Designing a minibinder for a Capnocytophaga DUF3467 protein

An aspartate lies among the valines and isoleucines of a mostly hydrophobic patch on this target, a DUF3467 domain-containing protein from Capnocytophaga. The site consists of strands and nearby loops, and the binder has 80 residues. All structures and binding effects here are model predictions, so experiments might show something different.

Target sequence: MEKVTKKEINIEIDDKVASGTYANMVVVNHSDSEFVLDFISIMPGMPKARVVSRMILSPQHAKELMQNLSSNLYQFEHDKELPTDEEVFGKQAHFSTSGEA

Starting binder: SPGSGQLVLILVNLDMELDDEVVKTLLDTIKEYVSQAAEGSEVVVVITLVKDKISPENLAKIRRTLRELGVEFEIDLVDN

This is the structural model for those sequences.
């Protein structure tokens, strides 16, 4: 029996989405059982801020996003010359993302 | 346990001139999210601004407004 390849991912992206959207404010909130992330753009000359994207995630998906972002940021910082350790480690709490007490 | 609050996190990173109009838009936006927060929620606001792009008067206005809203906040001033 031959396994159907699961690695063929058909991803389509609208041109508007592919260009990305400027955001300089993020509000993280939740309702009953979902996390809501509002990405907001504040622009000079615009009298109101604009919510440019609202993402709705399950709590588990939001947790996984946080963990993966942290891992990616850690790798990003290790691909560059490290800042002074005293400034980084002396003032930071450890991330506790695994649900440990 | 009854009364468990939500955490609302508002993250702001502005790399632009913060004249009176931008500051008003920022604060009005924050006020709207604070007013819509569920009862008992803790609201935390973290703001990163460019030091040379905001006047001391507007910085004080931001601090005062956040204090009056009763939110926990941190303002980081960065160069460039």
């Amino acid at each position: 029996m031959e396994k159907v390849t699961k690695k063929e991912i058909n991803i389509e992206i609208d041109d508007k989405v592919a260009s990305g959207t400027y955001a300089n404010m993020v509000v993280v909130n939740h309702s009953d059982s979902e996390f809501v992330l509002d990405f907001i753009s504040i622009m000079p000359g615009m009298p109101k801020a604009r919510v440019v994207s609202r993402m709705i995630l399950s709590p588990q998906h939001a947790k996984e996003l946080m963990q993966n972002l942290s891992s990616n940021l850690y790798q990003f910082e290790h691909d560059k010359e490290l800042p002074t350790d005293e400034e980084v480690f002396g003032k930071q709490a450890h991330f506790s993302t695994s649900g440990e007490a | 346990s009854p009364g468990s609050g939500q955490l609302v996190l508002i993250l702001v990173n502005l790399d632009m001139e913060l004249d009176d109009e931008v500051v008003k838009t920022l604060l009005d936006t924050i006020k709207e999210y604070v007013s819509q927060a569920a009862e008992g929620s803790e609201v935390v606001v973290v703001i990163t601004l460019v030091k040379d792009k905001i006047s001391p008067e507007n910085l004080a206005k931001i601090r005062r407004t956040l204090r009056e809203l009763g939110v926990e906040f941190e303002i980081d001033l960065v160069d460039n």

The binder's first strand pairs with the target's N24, V26 and V28 through backbone hydrogen bonds. Its first helix lies against the target's I40, I42, the P47 to A49 loop and that aspartate, D38. Every mutation is in the binder, and each variant is compared with the parent sequence, meaning the best design so far.

What do T25->L and I30->W, both in the helix, do to binding?

Prediction: Computed binding goes down sharply. L25 packs against the target's I42 and K48 but gives up threonine's hydrogen bond to the P47 backbone and its contact with A49. W30, like isoleucine, only grazes target M25, and binder Y33 stops packing on D38. The added bulk may disturb how the helix sits, though either mutation could be responsible.

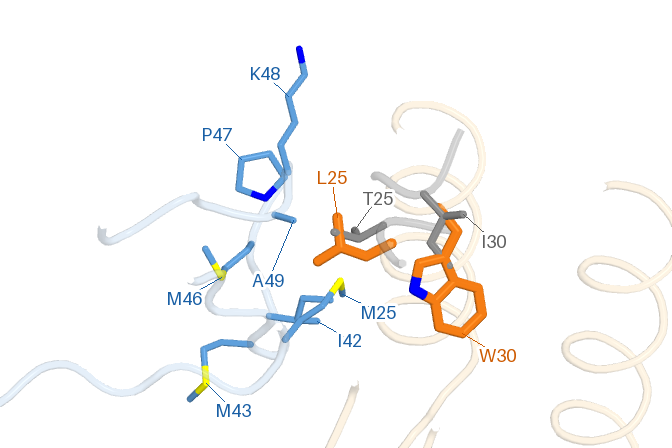
T25->L and I30->W near target M25, I42 and P47 to A49, with old side chains gray, new ones orange and target residues blue. These views use one predicted model apiece and draw its polar contacts as dashes; some don't hold up in repeat predictions, and the text doesn't count them.

How does the binder fare with L9->V and N13->D in its first strand?

Prediction: It ranks about the same, and the parent sequence stays. Positions 9 and 13 keep their hydrogen bonds to target V28 and N24. These bonds run from backbone to backbone, which probably explains why a shorter side chain and a new charge are tolerated.

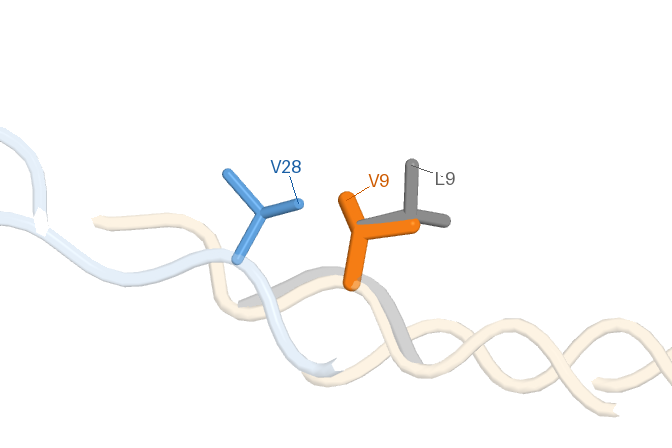
L9->V beside target V28.

What follows from Q6->N in the opening loop and V12->A in the strand?

Prediction: This variant is expected to be a stronger binder and becomes the parent sequence. Q6 only rested against target H30, whereas the shorter N6 also hydrogen-bonds to it, including to its backbone. A12 still packs on target M25 with just a methyl group. The gain could come from the new bonds, an easier fit at M25, or both.

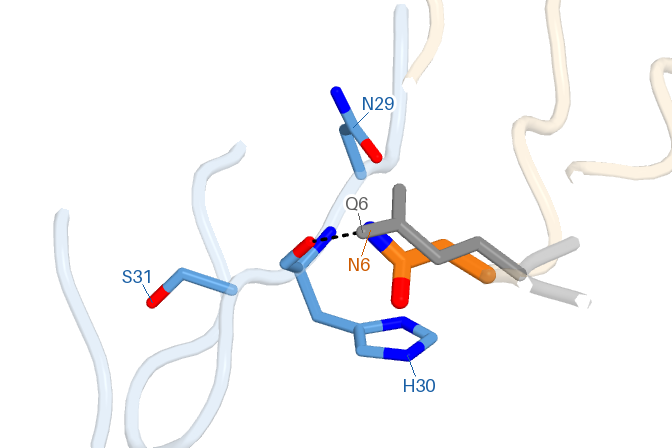
Q6->N with target N29, H30 and S31.

What is the effect of A12->I in the strand with T29->K in the helix?

Prediction: The pair is predicted to diminish binding. I12 still meets target M25, while K29 keeps threonine's contacts with M25 and A49 and adds a hydrogen bond to the A49 backbone. The contacts alone do not explain the decline, although two larger side chains might crowd M25.

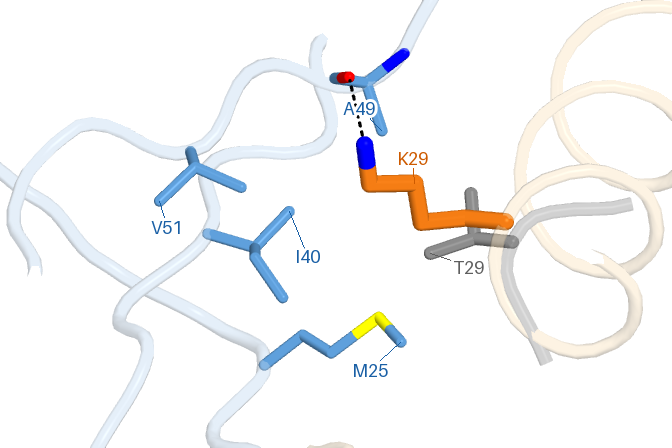
T29->K among target M25, I40, A49 and V51.

Where do the helix mutations V22->I and L26->P leave the design?

Prediction: It ranks far worse. I22 packs on target P44, which valine hardly reached, and P26 retains leucine's contact with I42. Binder I10 and T25 even gain packing on M25 and I42, respectively. The likelier trouble is within the binder, since proline lacks the backbone NH that a helix needs for its hydrogen bonds.

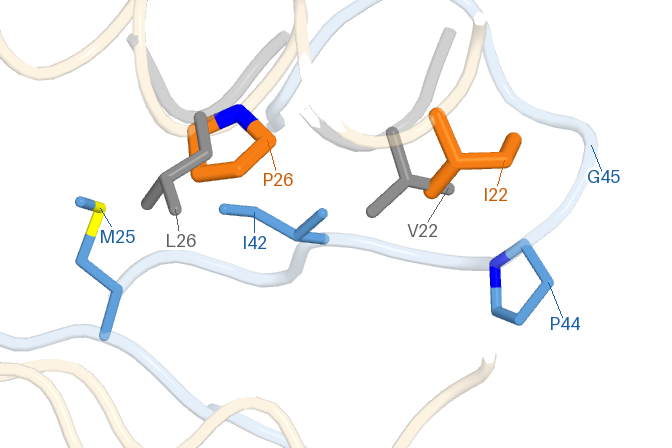
V22->I and L26->P near target M25, I42 and P44.

How does the strand respond to L11->Q and A12->R?

Prediction: Computed binding drops a long way. Q11 loses leucine's backbone pairing with target V26, and R12 trades packing on M25 for a hydrogen bond to the N24 backbone. Binder L9 also loses its pairing with V28, and N6 its packing and backbone bond at H30. A long, charged side chain at the hydrophobic M25 contact may push the strand out of place.

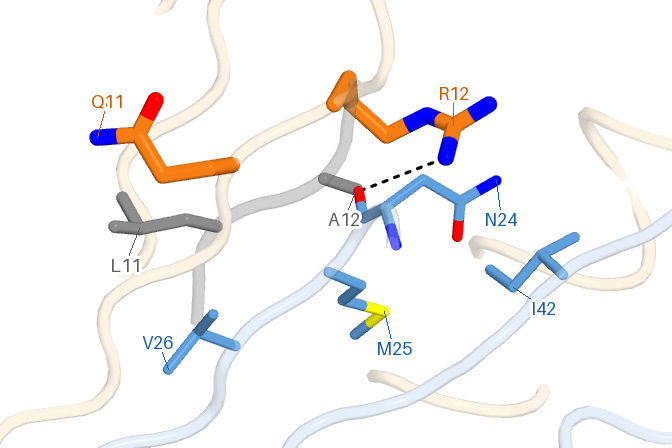
L11->Q and A12->R with target N24, M25, V26 and I42.

What happens with L7->V and N13->D, at opposite ends of the strand?

Prediction: Computed binding is essentially unchanged, so the parent sequence is retained. Leucine and valine at position 7 both merely brush target V28, N29 and H30. D13 again preserves the backbone bond to N24, suggesting that this position accepts either an amide or an acid.

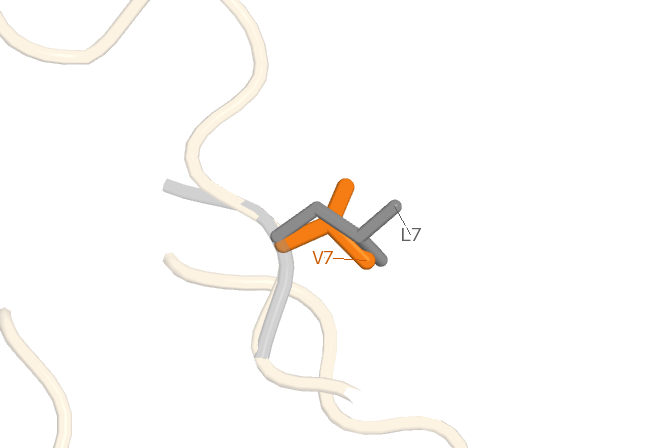
L7->V, with the old binder laid onto the new pose and no target residue near enough to draw.

What comes of pairing L11->A in the strand with T25->V in the helix?

Prediction: The variant is predicted to bind better, and both mutations carry forward. A11 keeps the backbone bond to target V26. V25 gives up threonine's hydrogen bond to P47 but packs on I42 and P47 as well as K48 and A49. Swapping a hydroxyl for a methyl plausibly suits this hydrophobic corner without the extra bulk of leucine, though A11 may share the credit.

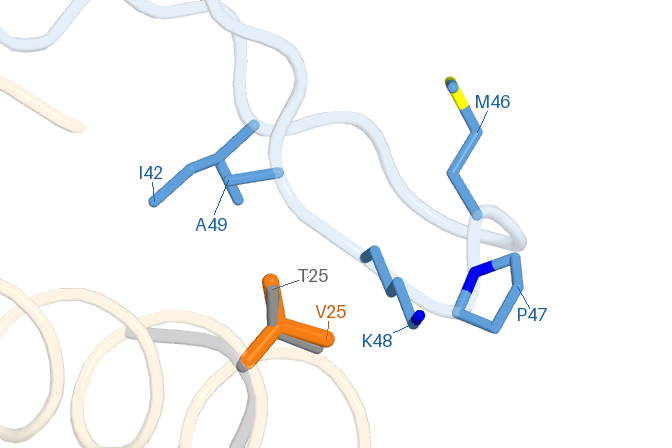
T25->V against target I42, M46, P47, K48 and A49.

How do A12->Q and L14->Y in the strand affect binding?

Prediction: A weaker binder is expected. Q12 leaves target M25 and only skims N24, while Y14 loses leucine's packing on N24 and finds no stable partner. Binder L9 comes unpaired from V28, and N6 loses its packing and backbone bond at H30. The resemblance to the R12 variant suggests that long polar side chains at position 12 unseat the strand.

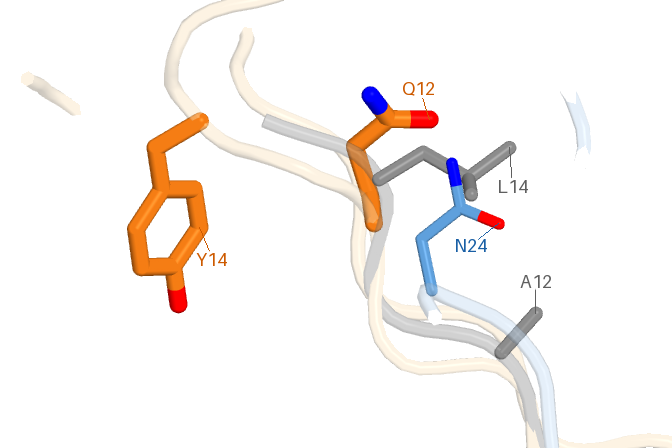
A12->Q and L14->Y near target N24, with the old binder laid onto the new pose.

And if L14->Y is combined with Y33->V in the helix?

Prediction: Computed binding falls steeply. This time Y14 packs on target N24 and I42. Y33, however, spanned V27, D38 and I40 and hydrogen-bonded to D38, and V33 touches only V27. Valine has neither the reach of the ring nor a hydroxyl for the aspartate, which is the likely cost.

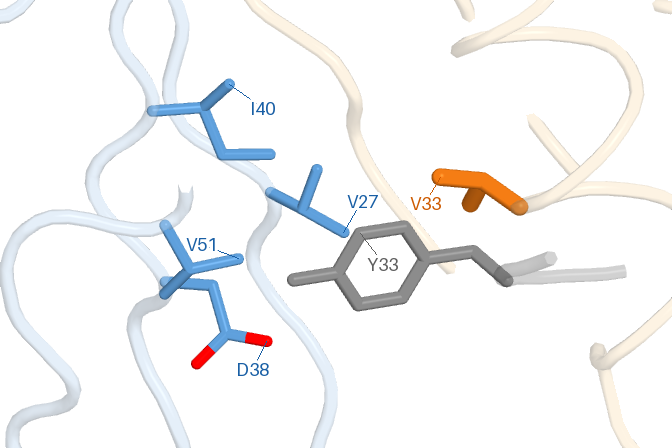
Y33->V facing target V27, D38, I40 and V51.

What about A11->V in the strand and Y33->M in the helix?

Prediction: This variant ranks much worse. V11 maintains the backbone pairing with target V26, but M33 keeps only the V27 contact, losing D38 and I40. Binder V25 also slips off I42. Both replacements of Y33 shed the same contacts, suggesting that a hydrophobic side chain alone is not enough here.

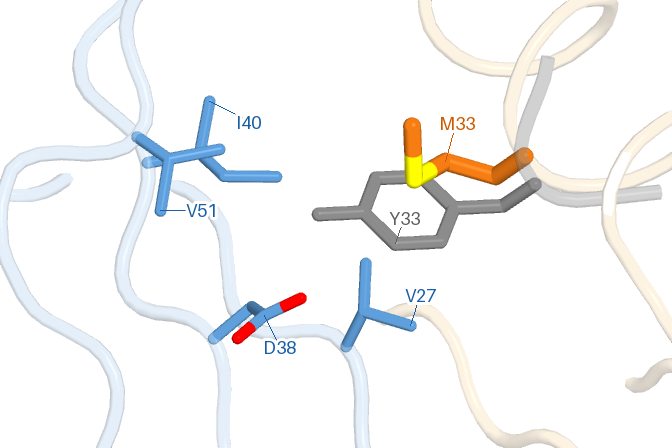
Y33->M with target V27, D38, I40 and V51.

What results from the strand mutations L7->Y and L9->T?

Prediction: Together they are predicted to boost binding, giving a new parent sequence. Y7 stays at the fringe of target V28 to H30, as leucine did, and T9 keeps the backbone bond to V28. Binder I10 gains packing on M25, while N6 loses its packing and backbone bond at H30. These contacts offer no clear explanation, though threonine's preference for strands may help.

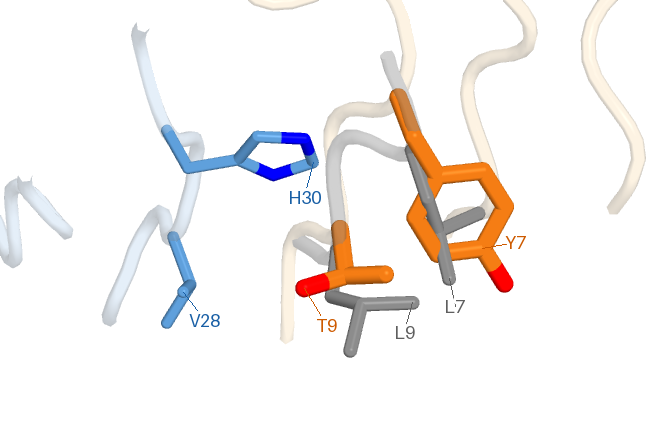
L7->Y and L9->T near target V28 and H30.

How does the design rank with S1->W at the N-terminus and I10->S in the strand?

Prediction: It ranks worse. W1 reaches target V36 and I56, where serine had no lasting contact. S10 still touches V27 but loses isoleucine's packing on M25. A small polar residue probably covers this hydrophobic pair poorly, and new contacts from a flexible chain end may not compensate.

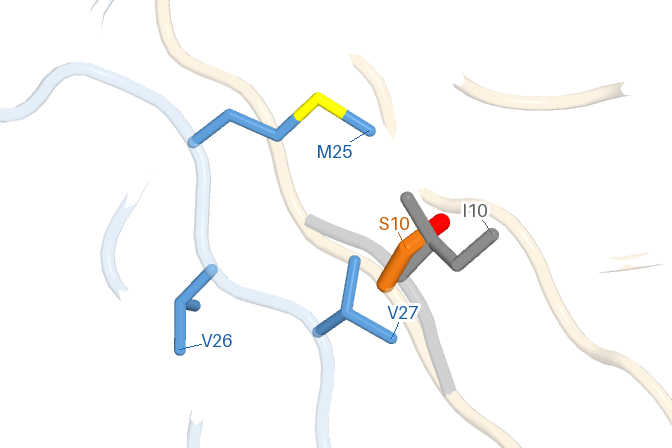
I10->S beside target M25, V26 and V27.

What do T9->V and A12->N do in the strand?

Prediction: The variant is predicted to bind far worse. V9 packs on target V27 and no longer pairs with V28. N12 abandons M25 and takes over the backbone bond to N24 that binder N13 made. The strand seems to slip out of register, perhaps because asparagine is ill suited to the M25 contact.

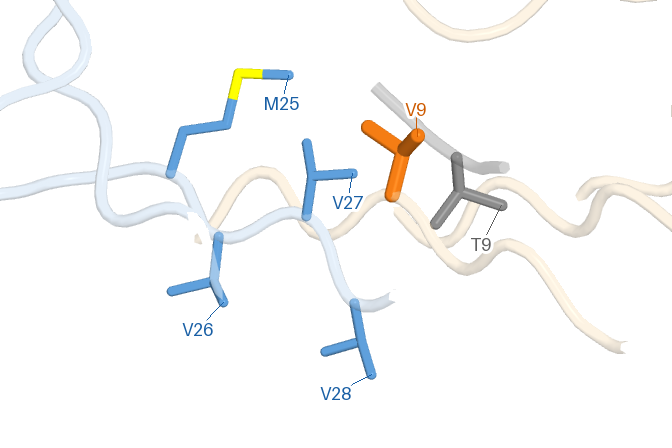
T9->V alongside target M25 to V28.

What if T9->V comes with G5->P in the opening loop?

Prediction: Computed binding goes down. Here V9 keeps the backbone bond to target V28, so valine by itself need not shift the strand. P5, like glycine, scarcely meets H30. Binder Y7 gains packing on H30, but I10 loses M25. That loss or a stiffer loop could account for the decline.

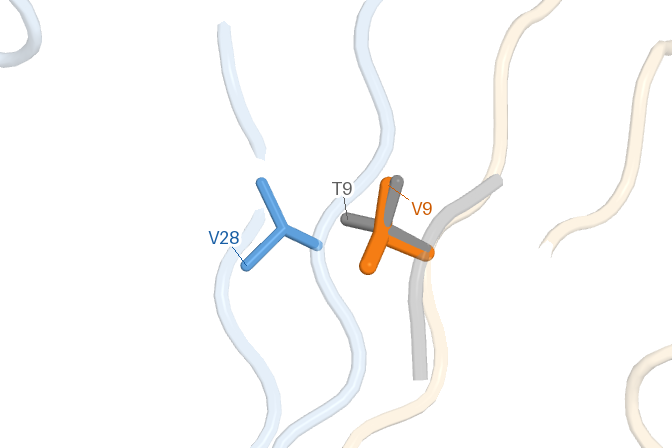
T9->V next to target V28.

What is the outcome of S1->N at the N-terminus with A12->L in the strand?

Prediction: A much weaker binder is expected. Neither residue at position 1 holds on to the target, which points to position 12. L12 packs on target M25 as alanine did, but binder V25 loses I42 while V22 gains P44. Leucine's bulk may displace the helix, suggesting that size matters here as well as polarity.

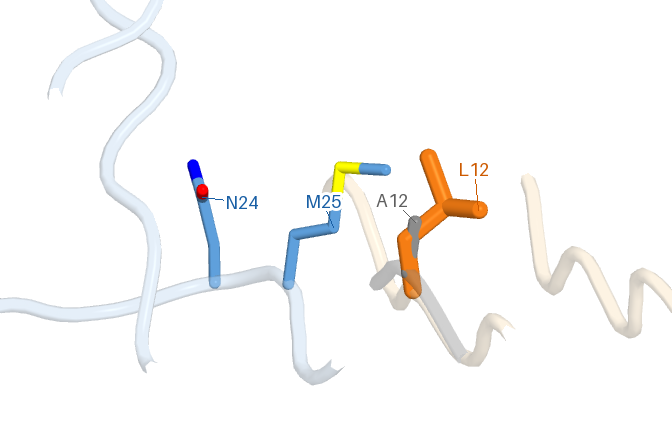
A12->L with target N24 and M25.

The best design overall carries Q6->N, L7->Y, L9->T, L11->A, V12->A and T25->V. It ranks far better than the starting binder, and its interface is predicted with confidence.

Final binder: SPGSGNYVTIAANLDMELDDEVVKVLLDTIKEYVSQAAEGSEVVVVITLVKDKISPENLAKIRRTLRELGVEFEIDLVDN

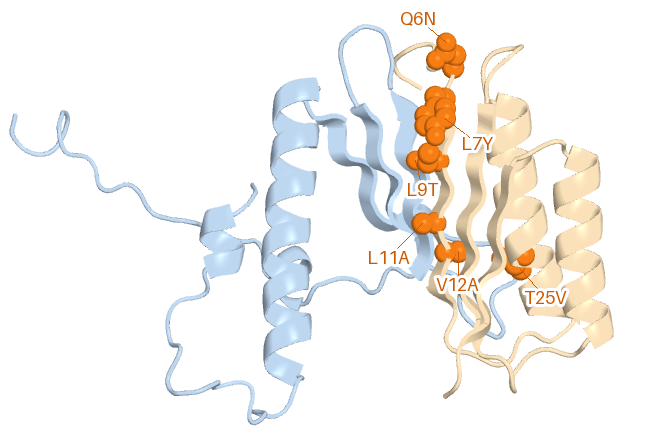
The final complex, with the target pale blue, the binder pale orange and side chains that differ from the start as orange spheres.

The predictions favor a binder strand whose positions 9, 11 and 13 pair through the backbone with target V28, V26 and N24. These positions allow some variety, and the best design uses threonine, alanine and asparagine. Between them, the side chains seem more constrained: a hydrophobic isoleucine at 10 to cover target M25 and V27, and a small alanine at 12 against M25. Binder L14 packs on target N24 and I42.

On the helix, the predictions favor a compact valine at 25 against target I42 and P47 to A49, leucine at 26 on I42, and threonine at 29 by M25 and A49. Tyrosine suits 33, with a ring for target V27 and I40 and a hydroxyl for D38. Because the mutations come in pairs, these preferences are inferences. They argue against large or polar residues at 12, serine at 10, proline within the helix, extra bulk at 25 and 30 together, and giving up Y33.